Side-chain requirements of a nanobody against OsmC

A protein surface built largely of β-strands asks a binder to satisfy exposed backbone groups while fitting among closely spaced charged and nonpolar side chains. The site considered here, on osmotically inducible protein OsmC from Synechococcales, poses this problem to a 125-residue nanobody. All structures and binding effects described here are inferred by computation, not measured.

Target sequence: MTSRTFQFRLRSSQGGPELTSQSVELERLSEEGDWQPQNPSLSTPPFRLHLIALLLCLHVHLISEARERQIPLQQVLADLSVTVSNSWDLEAVVAAFQLRLDPGASAEARAHASDEAIGAMRQRMQHSPVPRNRPAAVPMTLTIALQN

Starting nanobody: QVQLVESGGGSVQAGGSLRLSCAASGYTSSILSMGWFRQAPGKEREGVAALNTLTGRTYYADSVKGRFTVSLDNAKNTVYLQMNSLKPEDTALYYCAASSWLLGPKILERDMDYWGQGTQVTVSA

A model of the two together, with the target as the first chain:
Amino acid sequence: MTSRTFQFRLRSSQGGPELTSQSVELERLSEEGDWQPQNPSLSTPPFRLHLIALLLCLHVHLISEARERQIPLQQVLADLSVTVSNSWDLEAVVAAFQLRLDPGASAEARAHASDEAIGAMRQRMQHSPVPRNRPAAVPMTLTIALQN
Amino acid sequence: QVQLVESGGGSVQAGGSLRLSCAASGYTSSILSMGWFRQAPGKEREGVAALNTLTGRTYYADSVKGRFTVSLDNAKNTVYLQMNSLKPEDTALYYCAASSWLLGPKILERDMDYWGQGTQVTVSA
Repeated sequence: MTSRTFQFRLRSSQGGPELTSQSVELERLSEEGDWQPQNPSLSTPPFRLHLIALLLCLHVHLISEARERQIPLQQVLADLSVTVSNSWDLEAVVAAFQLRLDPGASAEARAHASDEAIGAMRQRMQHSPVPRNRPAAVPMTLTIALQN
Repeated sequence: QVQLVESGGGSVQAGGSLRLSCAASGYTSSILSMGWFRQAPGKEREGVAALNTLTGRTYYADSVKGRFTVSLDNAKNTVYLQMNSLKPEDTALYYCAASSWLLGPKILERDMDYWGQGTQVTVSA
């Protein structure tokens, strides 16, 4: 059976110590290979909503973890790539997050984004409600990296 | 930041082969894709070949499919472009590029965050 891939990109920005949302933008890779803005609604195909929910659950928990740890996020860039069989079974999930910290943040604040903290955040995100409830046989690769 | 250094360019006769290398250094953990672009005199820079690091997927421009192969050595943070069956129209300045995005099948200049200085490939008739 021939696999197919669904890809999404998310960009979000945050402000202040509470990491208040300033913007969130979502794009989907079309069959023609072009990135198209996505504004989910009740008319959005349910399987697409399912994949978008996976990305959004990871994103919301990333922000929550960063806020709790006082990480001075300014921007988050996220990729989701999902492999699906011809019979619409999930085969693999790859999610990659790139964190851009506020360039005006102190060295002390930036240090909150330690390797240990990032690792703990990744574990919490993997066990958040939507990712946790995917079929057990479906592997997920989740990465979080800092951009400078 | 990320620094990209290309090598392996040169002159070759049509039908020959060259292998380009691009070593990445700096904050390489943020790199999710790497690839090659080229610019011939008087033409726009175009995507040639690229690779998504986490998924292993590769993409090629139609003009090079079957002749060029992109590959990655993760241990060395080095991407290669093996160019076989070279033609005079492959003559160009070849750039290594890297992105913090997973790429789609179109190798787009606007997706790339980091660029090398370029290495010249010249193919004689």

Numbering is sequential along each chain and follows no antibody scheme. Each design mutates the incumbent, the best design so far, which is initially the starting nanobody.

The W101Q variant, altered in CDR3, is predicted to bind about as well as the incumbent. The tryptophan lies against target R9, R11, L77 and D79, whereas glutamine reaches only R9. The ring's broad contact therefore seems to add little net benefit. The incumbent stays.

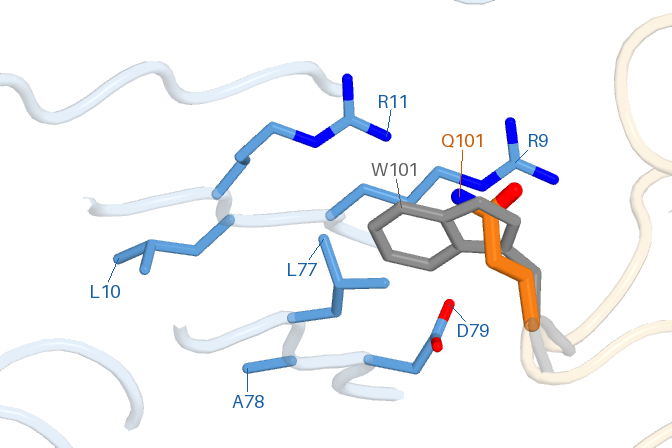
W101Q, with the old side chain in gray, the new one in orange and target residues, including R9, R11, L77 and D79, in blue. Only one of the repeated predictions is pictured each time, with dashes for its possible hydrogen bonds; the discussion ignores those that don't recur across predictions.

Consider L32W in CDR1, which greatly worsens predicted binding. Leucine rests on target A96, and with tryptophan the complex cannot be modelled reliably. The indole may be too large for the space over this strand, and leucine is kept.

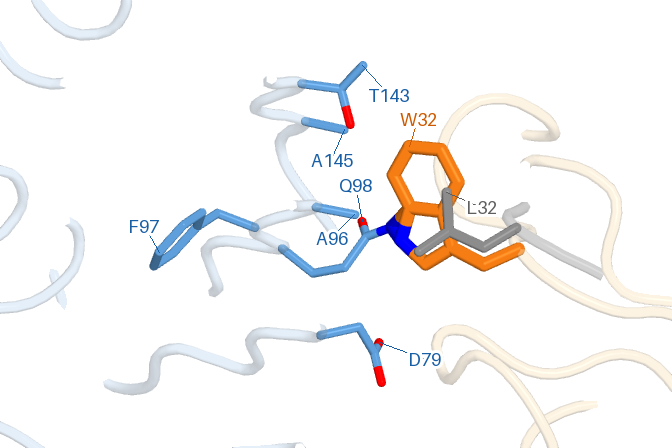
L32W near target D79, A96 and Q98.

L102D in CDR3 merits attention because it severely impairs computed binding. Leucine packs against target D79, and its backbone hydrogen-bonds to R9 and D79. The variant has no dependable placement, plausibly because it brings a carboxylate beside that of D79. It is discarded.

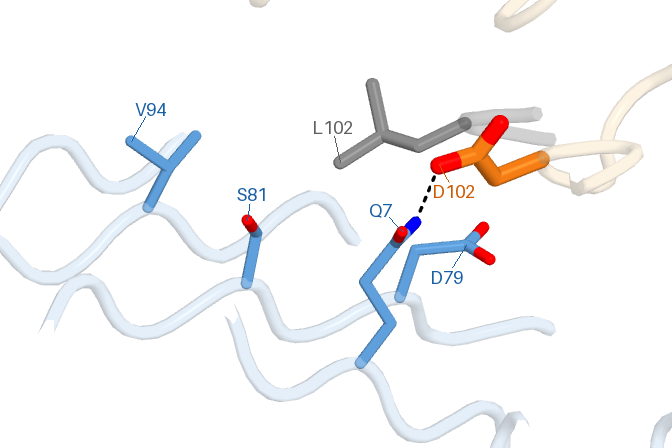
L102D near target D79, S81 and V94.

For Y59I in CDR2, the computed verdict is a large loss. Tyrosine only grazes target Q7, yet isoleucine leaves the binding mode uncertain. So marginal a contact does not explain the result. Tyrosine stays.

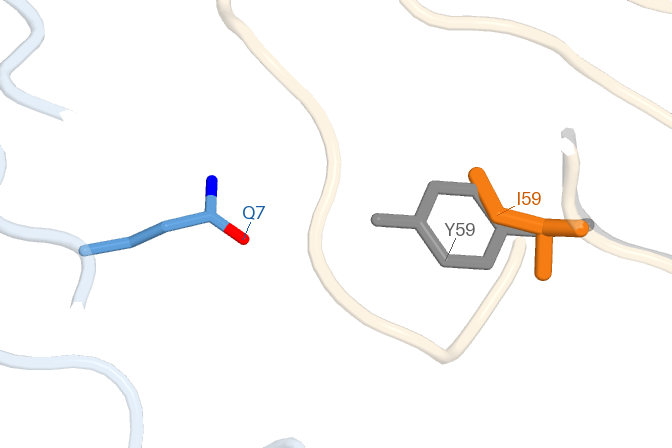
Y59I beside target Q7.

As modelled, R57I in CDR2 is a large loss for binding. Arginine hydrogen-bonds to target T5, while isoleucine merely touches it. The missing bond or the β-branched shape may matter in this design, but the contacts do not establish a cause. The incumbent is unchanged.

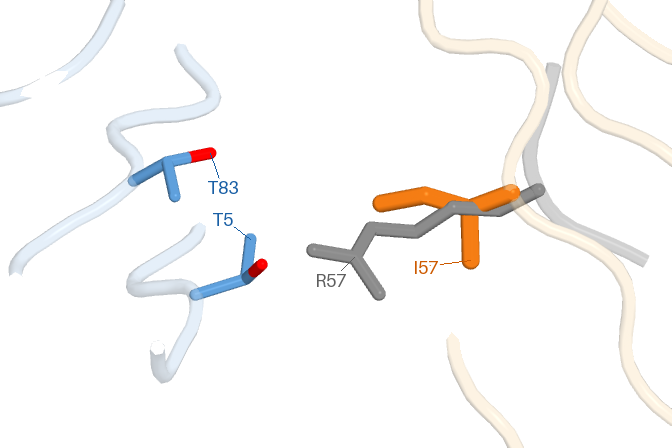
R57I near target T5 and T83.

The L103G variant, altered in CDR3, is predicted to be a much weaker binder than the incumbent. Leucine hydrogen-bonds to target Q7 through its backbone. Glycine could in principle do the same, but no reliable complex emerges, perhaps because added flexibility unsettles the loop. Leucine is retained.

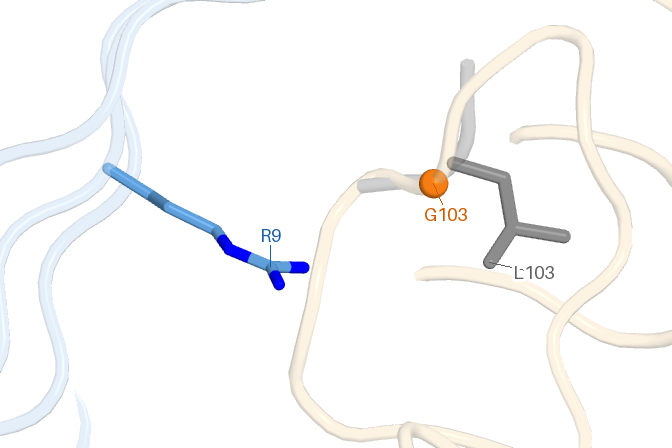
L103G beside target R9.

Consider T55S in CDR2, which sharply reduces expected binding. Threonine contacts target V94, whereas the serine variant cannot be placed with confidence. Serine keeps the hydroxyl but lacks the methyl group, suggesting that this small nonpolar contact matters. The mutation is dropped.

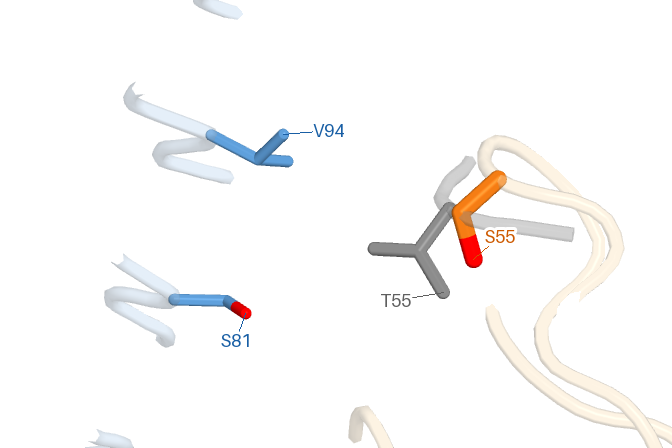
T55S, superimposed on the earlier design's pose, near target S81 and V94.

L54F in CDR2 is of interest because it strongly impairs modelled binding. Leucine fits against target V94 and T143, and phenylalanine yields no trustworthy arrangement. Both are hydrophobic, so size or shape is the likelier difficulty. Leucine remains.

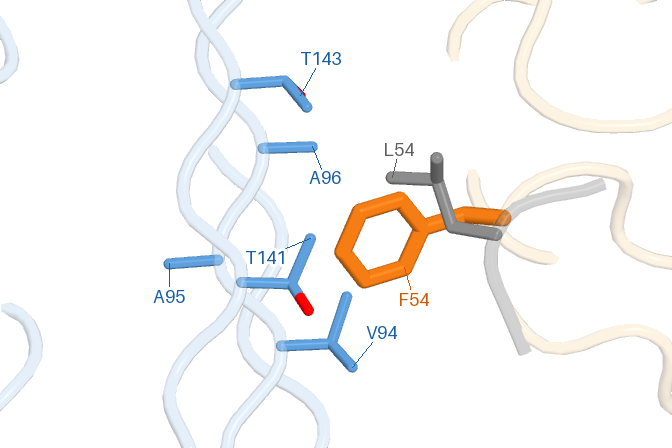
L54F, superimposed on the earlier design's pose, near target V94, A96 and T143.

For R57Y, the predicted verdict is a large loss. Arginine supplies a hydrogen bond to target T5, while the tyrosine variant is too uncertainly positioned for contacts to be assigned. A large, rigid ring may fit poorly here, and the design is set aside.

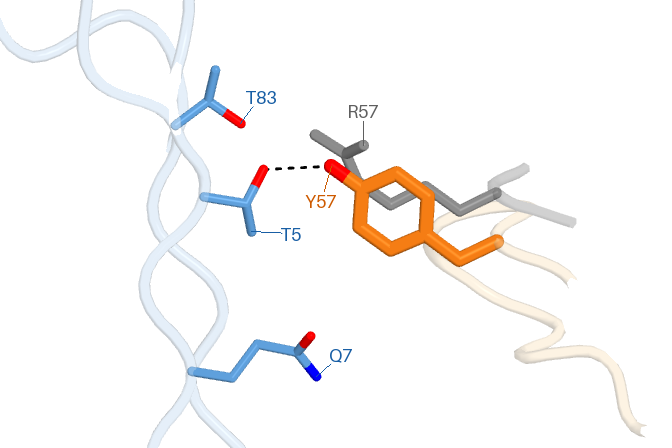
R57Y near target T5, Q7 and T83.

Judged by the prediction, G104S in CDR3 is a heavy loss for binding. Glycine lightly brushes target Q7, L29 and W35, and serine leaves the complex unresolved. The loop may need a backbone conformation or a close approach that only glycine allows, and it keeps that residue.

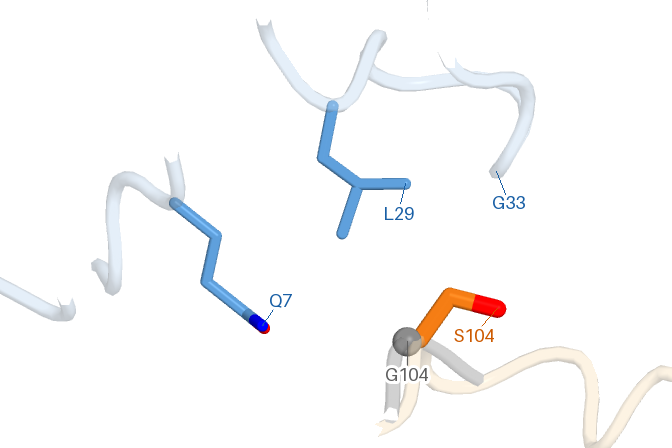
G104S near target Q7, L29 and G33.

The L102M variant, built from the incumbent, is predicted to be the stronger binder. Methionine preserves the backbone hydrogen bonds to target R9 and D79 and the packing against D79, and it also reaches V94. Elsewhere, binder S100 ceases to pack against target Q98. The longer, flexible side chain probably helps by covering more nonpolar surface without introducing charge. This design becomes the incumbent.

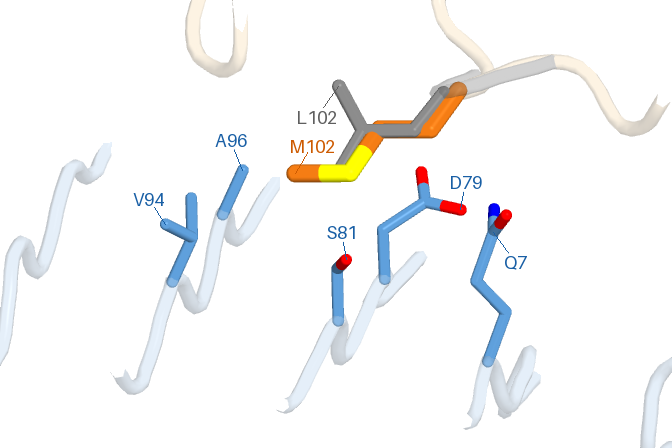
L102M near target D79, S81, V94 and A96.

Consider W101R, added to L102M, which improves predicted binding. Like the tryptophan in the incumbent, arginine lies against target R9, L77 and D79, but it adds a salt bridge to D79 and hydrogen bonds to the backbone of L10 and A78. Binder M102 also gains contact with target S81.

There are apparent costs. The new positive charge sits close to target R9 and R11, and R9 loses both its hydrogen bond to the binder's M102 backbone and its salt bridge to binder D111. The new polar interactions, which neither tryptophan nor glutamine makes, seem to outweigh these. The design carrying L102M and W101R becomes the incumbent.

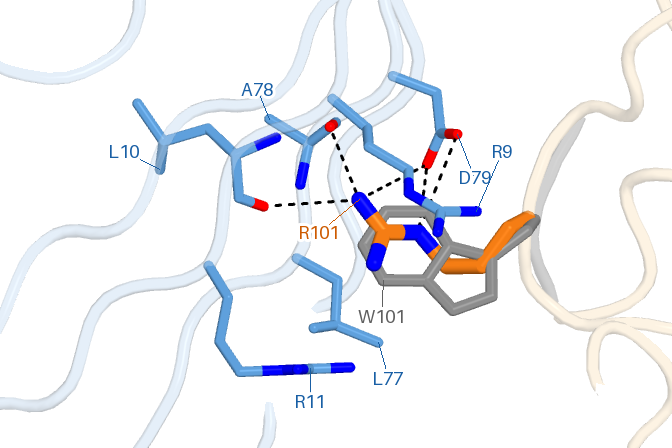
W101R among target R9, L10, R11, L77, A78 and D79.

R57H merits attention because it leaves computed binding about level with the new incumbent. Histidine replaces the hydrogen bond to target T5 with simple packing, and binder Y27 in CDR1 loses contact with target N148. The bond to T5 thus appears dispensable, at least in this background. Arginine is kept.

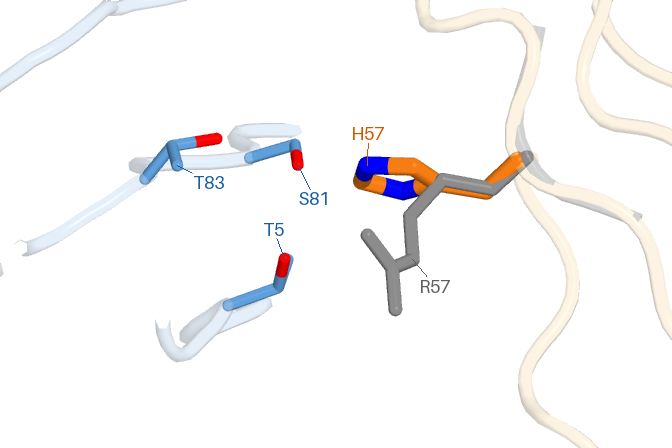
R57H near target T5, S81 and T83.

For P105V in CDR3, the computed verdict is a loss. Proline and valine both rest on target L29 and G33, so the contacts do not account for the difference. The proline ring may help hold the loop in shape, and the mutation is not adopted.

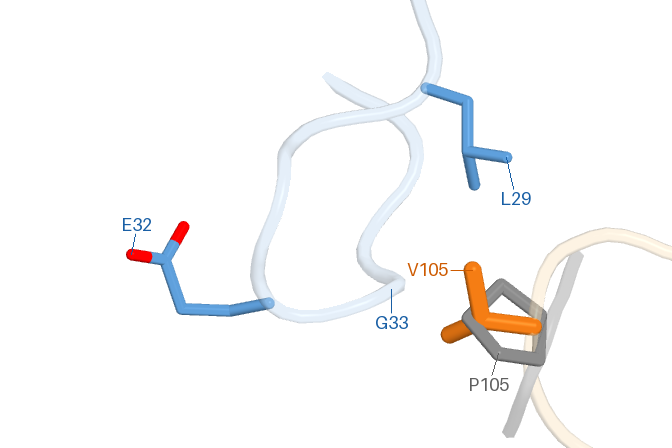
P105V near target L29, E32 and G33.

As modelled, R57L makes little difference to binding. Leucine packs against target T5 where arginine forms a hydrogen bond. Binder Y27 trades its contact with target N148 for packing against L146 and a hydrogen bond to that residue's backbone, while binder M102 loses contact with target S81. The contrast with R57I could reflect side-chain shape or the mutations acquired in between, and these designs do not separate the two. The incumbent stands.

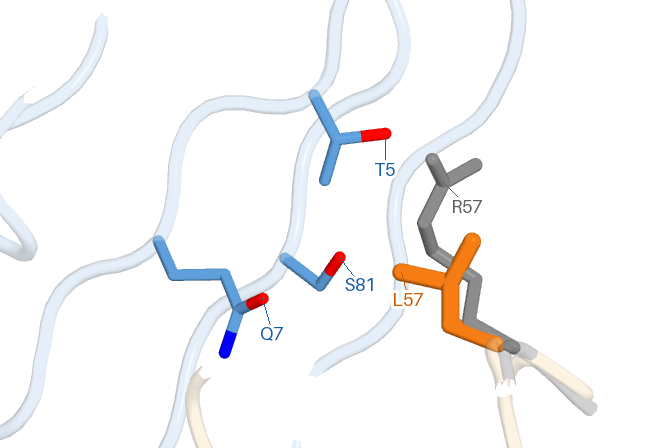
R57L near target T5, Q7 and S81.

The best design overall carries L102M and W101R. It is predicted to bind far better than the starting nanobody, and its interface is modelled with confidence.

Final nanobody: QVQLVESGGGSVQAGGSLRLSCAASGYTSSILSMGWFRQAPGKEREGVAALNTLTGRTYYADSVKGRFTVSLDNAKNTVYLQMNSLKPEDTALYYCAASSRMLGPKILERDMDYWGQGTQVTVSA

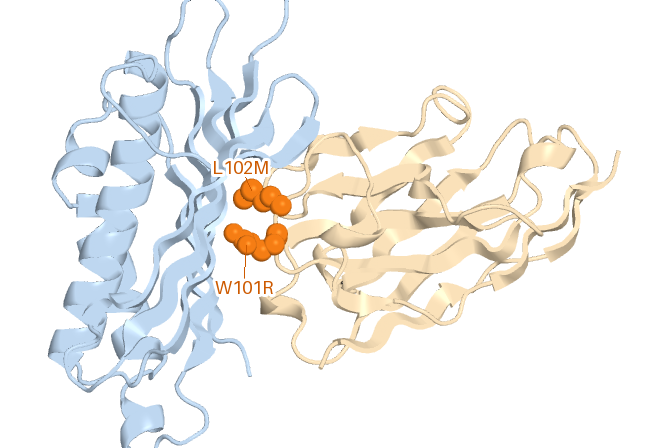
The final complex, with the target in pale blue, the binder in pale orange and the side chains introduced by W101R and L102M as orange spheres.

Against this target, the predictions favor a CDR3 that engages the strands through both backbone and side chains. Binder position 101 does best with arginine, which pairs with target D79 and bonds to the backbone of L10 and A78 despite nearby positive charge. Position 102 favors a flexible, nonpolar methionine over target D79 and S81. Backbone hydrogen bonds run from binder M102 and L103 to target D79 and Q7, respectively, and binder L103, G104 and P105 are best retained, probably for loop shape. The salt bridge from binder K106 to target D34 and the backbone hydrogen bond from binder S30 to target Q98 persist, although no mutation tests them.

In CDR1 and CDR2, the predictions favor moderately sized side chains, with binder L32, L54 and T55 covering the target patch of V94, A96 and T143. They also favor keeping binder Y59, which hydrogen-bonds to target Q7 in the final model. Position 57 accepts arginine, histidine or leucine in the final background, whereas isoleucine and tyrosine fare badly in the starting one. The other changes they disfavor are aromatic bulk at 32 or 54, loss of the methyl group at 55, isoleucine at 59, negative charge at 102, glycine at 103, serine at 104 and valine at 105.